Reshaping a nanobody against a ubiquinol-cytochrome C chaperone

We start with a nanobody of 112 residues that has no reliably modelled position on its target, a ubiquinol-cytochrome C chaperone from Rhodospirillaceae. All structures and effects on binding here are computed rather than measured, so they may be mistaken.

The target sequence is: MPLPFFQRRRRYEDAAHALYGLLVAKARDGAFYERLGVPDTLDGRYDMIIIHVALLLRRLSLVSPGAPTDRKSPGARLAQEVFDLMFKDMDRNLREMGVSDYKLGKEIKKMARAFYGRAMAYEAGLRDGSLETSLRETVYRTVEADPAQVAGLAAYMRREALSLSKISEDRLFAGGLAFGPVVSADPDPAVAPAFASPPKEA

The starting nanobody is: EVQLVESGGGLVQAGGSLRLSCVASGITGNLNFMAWYRQPPGNERDWVATIMGRLTLYADSVKGRFTVSRDNAKNTLYLQMNSLEPEDTATYYCWDPERNIWGQGTLVTVSS

Co-folded model of the target and the binder:
């Protein structure tokens, strides 16, 4: 009988890998490109990953605080693990494309700056209704997208932000989440969801 | 009128520590979404750390060495910087993305 490996399994690492895998799988949904006109380029594919990571990070900012003695909340720990996975994935992809070691640090810094700028723009857009403008300036920056396509992506993001706010913390920390269809028929003229909850209760 | 004022910068030897403060005045709400950026001499502003509600995120170059935190009672954002390296030399800025305002910055110089 082989001896068991002593393997330190980090709870947050396992959940982050599962969540990130689900985000990437959704970001690769062809409907974003075929129906919503997202450019089917490396940049457009990264933009879809960035959007889904940003939506998850927004949800994780609402996770209840841990014990008062903890240095970081559970949500912050999980968010950092997901964020690190995204950048490791980008690093690997850049290396596979032949980006030299001399250039890699500069490219990662550019991507980090771009990621944060987009995440902040989407958060603001989700709050104040300017999301379509932000998407046009980011995702659709190189094309003249049909306004209905831009509105469709914005509607997807608003719907999924609300849906994520309803997923229990236990499901998130087990690595579980699900995204709805990219293009959804919503027969009700329901008001676009307001921010589900402000980040206030510590 | 809302203003952000950074302080706590200075000259420090490599391996040392500093704590930067960013005091927000004229604010009627909490500092829920704030960021630290830095501008090394002759370079563009680079993202350092973000606080968003209870979420904190760090650039890879500072992770494990820097900690962002907030004291809502004092309307103050902090950046604790440990194990400083010469490459951390920069002017450090806090940013309020909701109001799109920046502080004037505080200079950190790390001598080798």
């Amino acid at each position: 009988m082989p001896l068991p490996f002593f393997q330190r399994r980090r709870r947050y690492e396992d959940a982050a890998h599962a969540l990130y895998g689900l985000l990437v799988a959704k970001a690769r949904d062809g409907a974003f490109y075929e129906r919503l006109g997202v450019p089917d380029t490396l940049d457009g594919r990264y933009d879809m990953i960035i959007i889904h990571v940003a939506l998850l990070l927004r949800r994780l900012s609402l996770v209840s605080p841990g014990a008062p003695t903890d240095r970081k909340s559970p949500g912050a720990r999980l968010a950092q693990e997901v964020f690190d996975l995204m950048f490791k994935d980008m690093d690997r992809n850049l290396r596979e494309m032949g980006v030299s070691d001399y250039k890699l640090g500069k490219e990662i810094k550019k991507m980090a700056r771009a990621f944060y700028g987009r995440a902040m723009a989407y958060e603001a857009g989700l709050r104040d209704g300017s999301l379509e403008t932000s998407l046009r300036e980011t995702v659709y920056r190189t094309v003249e997208a049909d306004p209905a396509q831009v509105a469709g992506l914005a509607a997807y993001m608003r719907r999924e932000a609300l849906s994520l706010s309803k997923i229990s913390e236990d499901r998130l920390f087990a690595g579980g989440l699900a995204f709805g269809p990219v293009v959804s028929a919503d027969p009700d003229p329901a008001v676009a969801p307001a921010f589900a909850s402000p980040p206030k209760e510590a | 009128e809302v203003q952000l004022v950074e302080s706590g910068g200075g000259l420090v030897q490599a391996g040392g520590s500093l704590r930067l403060s960013c005091v927000a005045s004229g604010i009627t709400g909490n500092l829920n979404f704030m960021a630290w950026y830095r501008q090394p001499p002759g370079n563009e502003r680079d993202w350092v750390a973000t606080i968003m509600g209870r979420l904190t995120l760090y650039a890879d170059s500072v992770k494990g060495r820097f900690t962002v935190s907030r004291d809502n009672a004092k309307n103050t954002l902090y950046l604790q910087m440990n194990s400083l390296e010469p490459e951390d030399t920069a002017t450090y800025y806090c940013w309020d993305p909701e109001r799109n305002i920046w502080g004037q910055g505080t200079l950190v110089t790390v001598s080798s």

Residues are numbered sequentially, without an antibody scheme. Each mutant is made from the best design so far, called the template, and compared with it.

The first mutant changes methionine 52 to serine and glycine 53 to alanine in CDR2, the second binding loop. Neither original residue has an identifiable partner. This mutant is predicted to bind less tightly than the template. Its placement is also uncertain, so contacts cannot explain why.

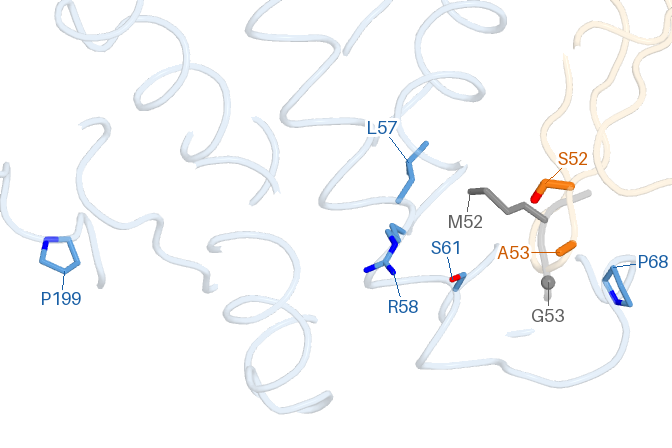
Methionine 52 to serine and glycine 53 to alanine, with old side chains gray, new ones orange, and target Leu57, Arg58 and Ser61 blue. The close-ups each come from a single predicted structure, whose polar contacts are dashed; the text follows the consensus of the predictions, so the two can differ.

At the same unplaced positions, consider methionine 52 to threonine and glycine 53 to valine. The predicted result is probably a loss in affinity. No clear binding mode emerges, and the branched side chains may restrict the loop.

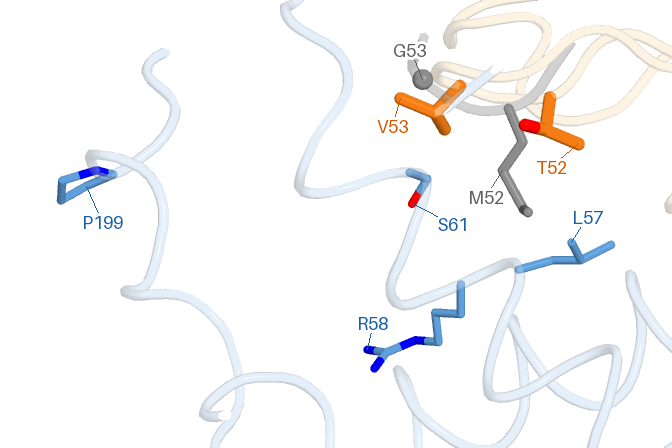
Methionine 52 to threonine and glycine 53 to valine, with target Leu57, Arg58 and Ser61.

Leucine 55 to proline alters another CDR2 residue with unknown contacts. It is predicted to reduce affinity. The docking stays unresolved, though proline's constrained backbone may suit this loop poorly.

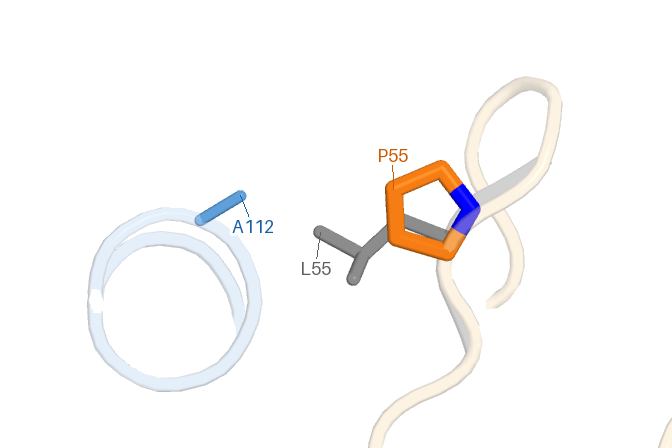
Leucine 55 to proline near target Ala112, with the old binder laid onto the new pose.

Now take methionine 34 to tyrosine in CDR1 with glycine 53 to phenylalanine, again with no known contacts beforehand. The modelled complex is more stable, and this mutant becomes the template. The nanobody now has a defined seat on the target's helices. Phe53 lies against target Glu123, while Tyr34 makes no consistent contact. The added ring at 53 plausibly helps, but the two effects cannot be separated.

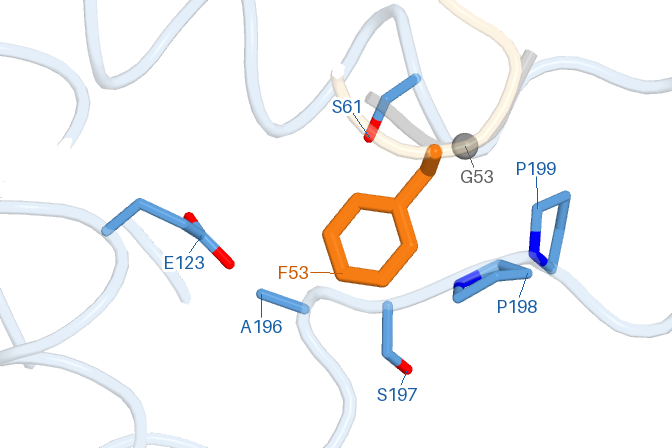
Glycine 53 to phenylalanine, with target Ser61 and Glu123.

Phenylalanine 33 to tryptophan enlarges a CDR1 ring that rests on target Met120 and Glu123. Taken alone, this mutation is expected to loosen binding. The placement becomes uncertain again, perhaps because the larger ring does not fit the interface as it currently sits.

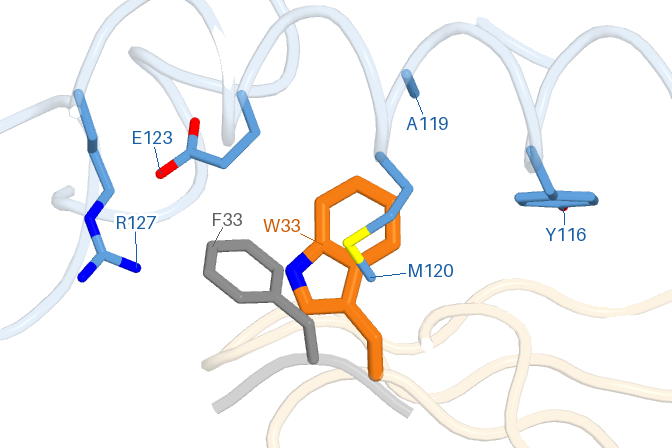
Phenylalanine 33 to tryptophan, with target Tyr116, Met120 and Glu123.

Phenylalanine 33 to leucine changes that same ring, paired with tyrosine 58 to proline in CDR2, where the backbone hydrogen-bonds to target Gln80. The prediction reads as a probable large loss in affinity. No dependable pose remains. Leucine offers less flat surface, and proline lacks a backbone amide hydrogen, so either could be responsible.

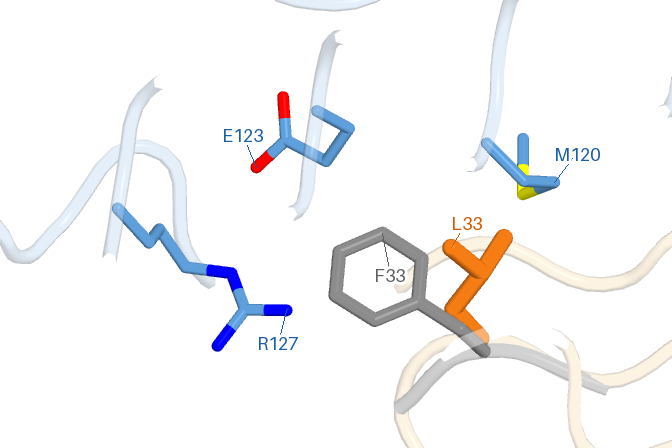
Phenylalanine 33 to leucine, laid onto the earlier pose, with target Met120, Glu123 and Arg127.

In CDR3, proline 97 to phenylalanine replaces a residue touching target Met120. Compared with the template, this is predicted to reduce affinity. The nanobody loses its defined position, suggesting that compact, rigid proline helps shape this contact.

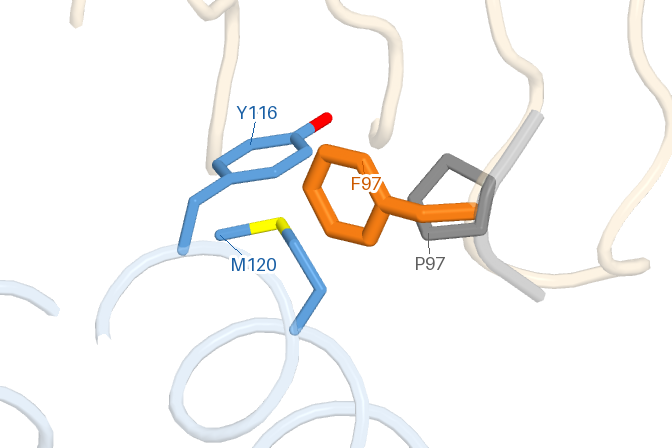
Proline 97 to phenylalanine, laid onto the earlier pose, with target Tyr116 and Met120.

Tyrosine 58 to asparagine revisits the residue whose backbone bonds to target Gln80. Following this mutation, the computed complex is less stable and its geometry unclear. Asparagine could make the same backbone bond, so the aromatic side chain may matter in its own right.

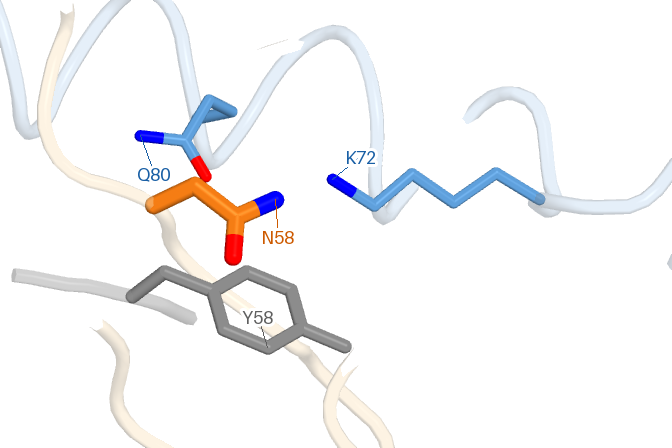
Tyrosine 58 to asparagine, with target Lys72 and Gln80.

Another mutant combines phenylalanine 33 to tyrosine with glutamate 98 to isoleucine. Phe33 touches target Met120 and Glu123, while Glu98 in CDR3 has no regular partner. This mutant is expected to bind less tightly than the template. It cannot be placed reliably, leaving the cause open.

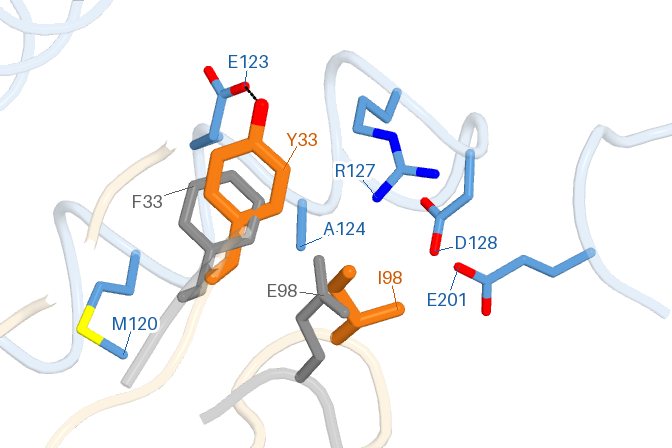
Phenylalanine 33 to tyrosine and glutamate 98 to isoleucine, with target Met120, Glu123 and Arg127.

Now phenylalanine 33 to tryptophan, over target Met120 and Glu123, is paired with threonine 50 to methionine, a CDR2 position against target Tyr116. The predicted result is probably a large gain in affinity, and both mutations enter the template. Trp33 spans target Tyr116, Ala119, Met120 and Glu123, while Met50 reaches target Phe83 and Tyr116.

The nanobody also shifts. Its Tyr34 and Ile51 form backbone hydrogen bonds to target Tyr116, and its Trp47 moves from that tyrosine to target Ala112. Binder Tyr37 leaves target Arg113, and binder Asp46 gives up a salt bridge to target Lys109. Since tryptophan alone was unfavorable, flexible, nonpolar methionine may either drive the gain or permit a seating that suits the larger ring.

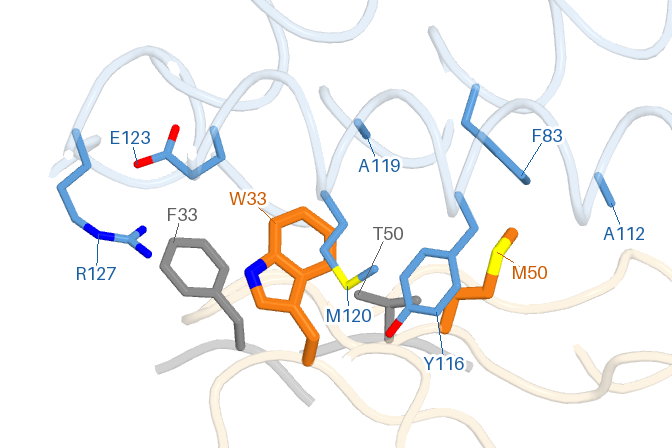
Phenylalanine 33 to tryptophan and threonine 50 to methionine, with target Phe83, Tyr116, Met120 and Glu123.

Tyrosine 34 to methionine and alanine 35 to methionine alter CDR1 beside target Tyr116, which bonds to the backbone of the first and grazes the second. The pair is predicted to reduce affinity sharply. Met35 presses on Tyr116, the pose moves, and the bond at 34 disappears, as does Trp33's contact with Tyr116. Bulk at 35 may push the loop away, although removing Tyr34 could also matter.

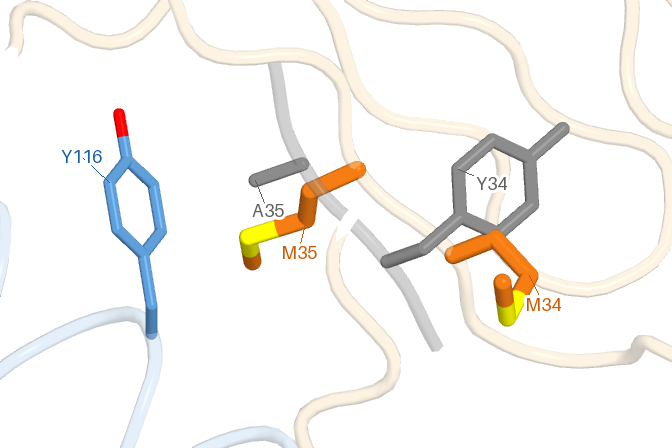
Tyrosine 34 to methionine and alanine 35 to methionine, with target Tyr116.

Glutamate 98 to aspartate shortens a side chain that now lies against target Met120. The modelled complex is much less stable. Asp98 still touches Met120, but binder Trp47 loses target Ala112 and binder Trp95 loses target Tyr116. With charge unchanged, length seems important, though the local contact does not explain so large an effect.

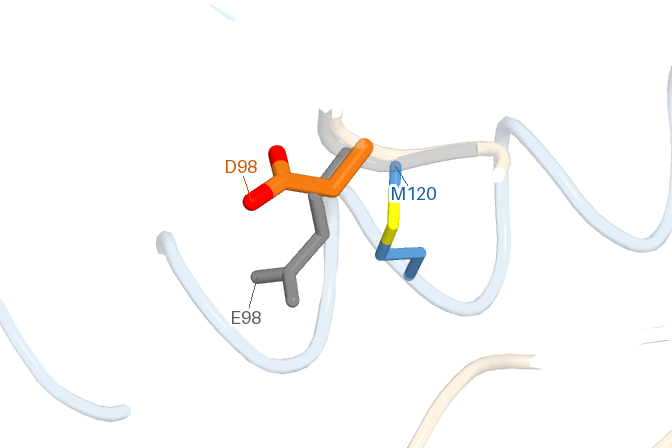
Glutamate 98 to aspartate, with target Met120.

Tryptophan 33 to tyrosine and glutamate 98 to tyrosine change the ring spanning target Tyr116 to Glu123 and a neighbor on Met120. This mutant is predicted to bind far less tightly. In a shifted pose, Tyr33 hydrogen-bonds to target Glu123 and reaches Arg127 but leaves Tyr116 and Ala119, while Tyr98 meets target Ala124. Binder Ile51 and Met52 also lose their hold on Tyr116, and the new contacts apparently cannot compensate.

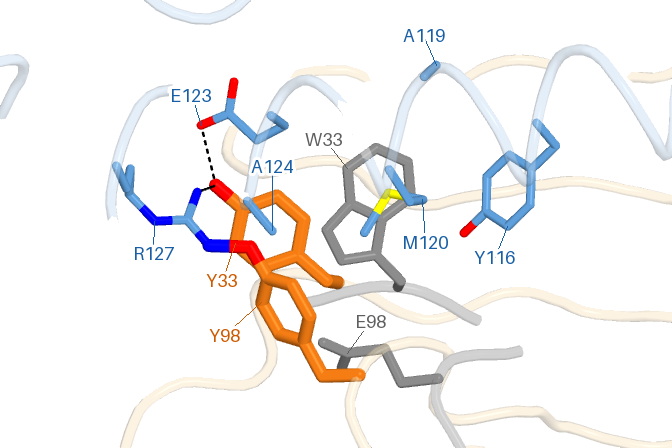
Tryptophan 33 to tyrosine and glutamate 98 to tyrosine, with target Tyr116, Glu123, Ala124 and Arg127.

Consider phenylalanine 53 to tyrosine with tryptophan 95 to phenylalanine. Phe53 touches target Glu123, and Trp95 in CDR3 covers target Arg113 and Tyr116. There is probably no real difference in predicted affinity, so the template stays. Tyr53 adds target Arg58 and Phe195, whereas Phe95 only brushes Arg113, and binder Ala35 settles against Tyr116. Gains and losses may cancel.

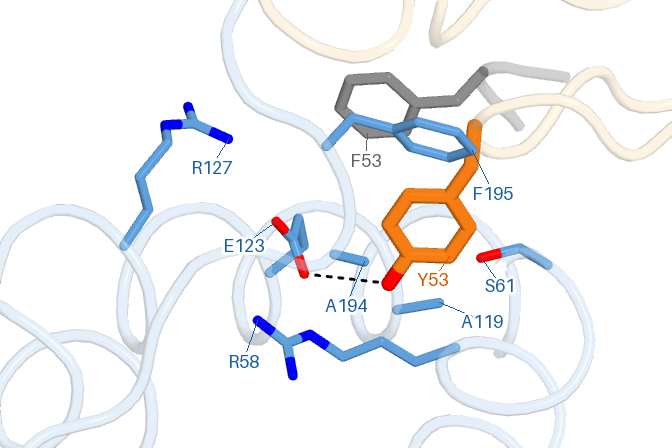
Phenylalanine 53 to tyrosine, with target Arg58, Glu123 and Phe195.

Tyrosine 58 to tryptophan enlarges the residue bonded through its backbone to target Gln80. It is predicted to enhance affinity and joins the template. The bond persists. Binder Leu57 gains contact with the target's own Leu57, which binder Met52 releases, and binder Leu55 leaves target Ser61. These exchanges do not clearly explain the gain, but a large ring may support this strand, consistent with the asparagine and proline results.

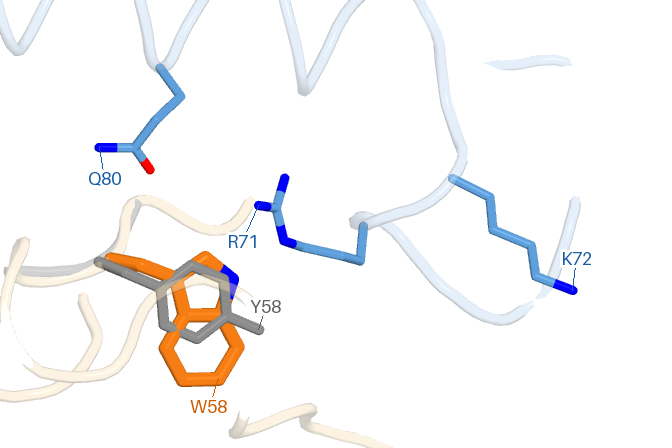
Tyrosine 58 to tryptophan, with target Arg71, Lys72 and Gln80.

Tryptophan 33 to tyrosine now accompanies leucine 57 to valine. Trp33 covers target Tyr116, Ala119, Met120 and Glu123, and binder Leu57 touches target Leu57 and Phe83. The computed complex is much less stable. Tyr33 again trades Tyr116 and Ala119 for a hydrogen bond to Glu123, while Val57 keeps Phe83 but swaps target Leu57 for Gln80. Lost nonpolar packing at either site could be the cause.

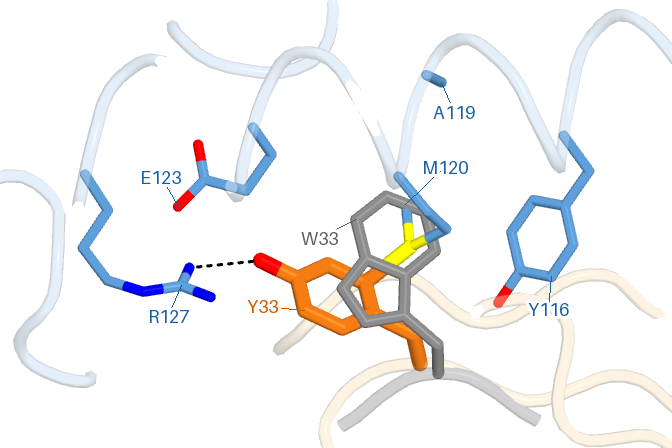
Tryptophan 33 to tyrosine, with target Tyr116, Ala119, Met120 and Glu123.

The best design overall carries phenylalanine 33 to tryptophan, methionine 34 to tyrosine, threonine 50 to methionine, glycine 53 to phenylalanine and tyrosine 58 to tryptophan. Its modelled interface is well defined, and it is predicted to bind far better than the start.

Its sequence is: EVQLVESGGGLVQAGGSLRLSCVASGITGNLNWYAWYRQPPGNERDWVAMIMFRLTLWADSVKGRFTVSRDNAKNTLYLQMNSLEPEDTATYYCWDPERNIWGQGTLVTVSS

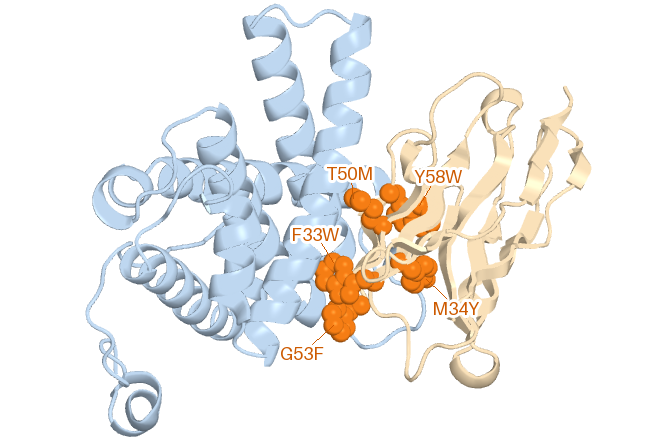
The whole final complex, with the target pale blue, the binder pale orange and the mutated side chains as orange spheres.

The predictions favor a binder that surrounds target Tyr116 with aromatic and nonpolar side chains, here Trp33, Met50, Met52, Trp95 and Pro97, and offers it backbone hydrogen bonds from positions 34 and 51. Tryptophan at 33 is favored in company with methionine at 50. Around this center, the preferred binder has an aromatic ring at 53 against target Glu123, tryptophan at 58 by target Gln80, and glutamate at 98 against target Met120. Its Trp47 and Leu57 cover target Phe83, and its Lys63 forms a salt bridge with target Asp84.

The predictions disfavor aspartate at 98, asparagine at 58, phenylalanine at 97 and the prolines tried in CDR2. Less certainly, because they come with other mutations, they also disfavor tyrosine or leucine at 33 and bulk at 35. In these models, a new hydrogen bond or salt bridge at the edge does not repay lost packing around Tyr116.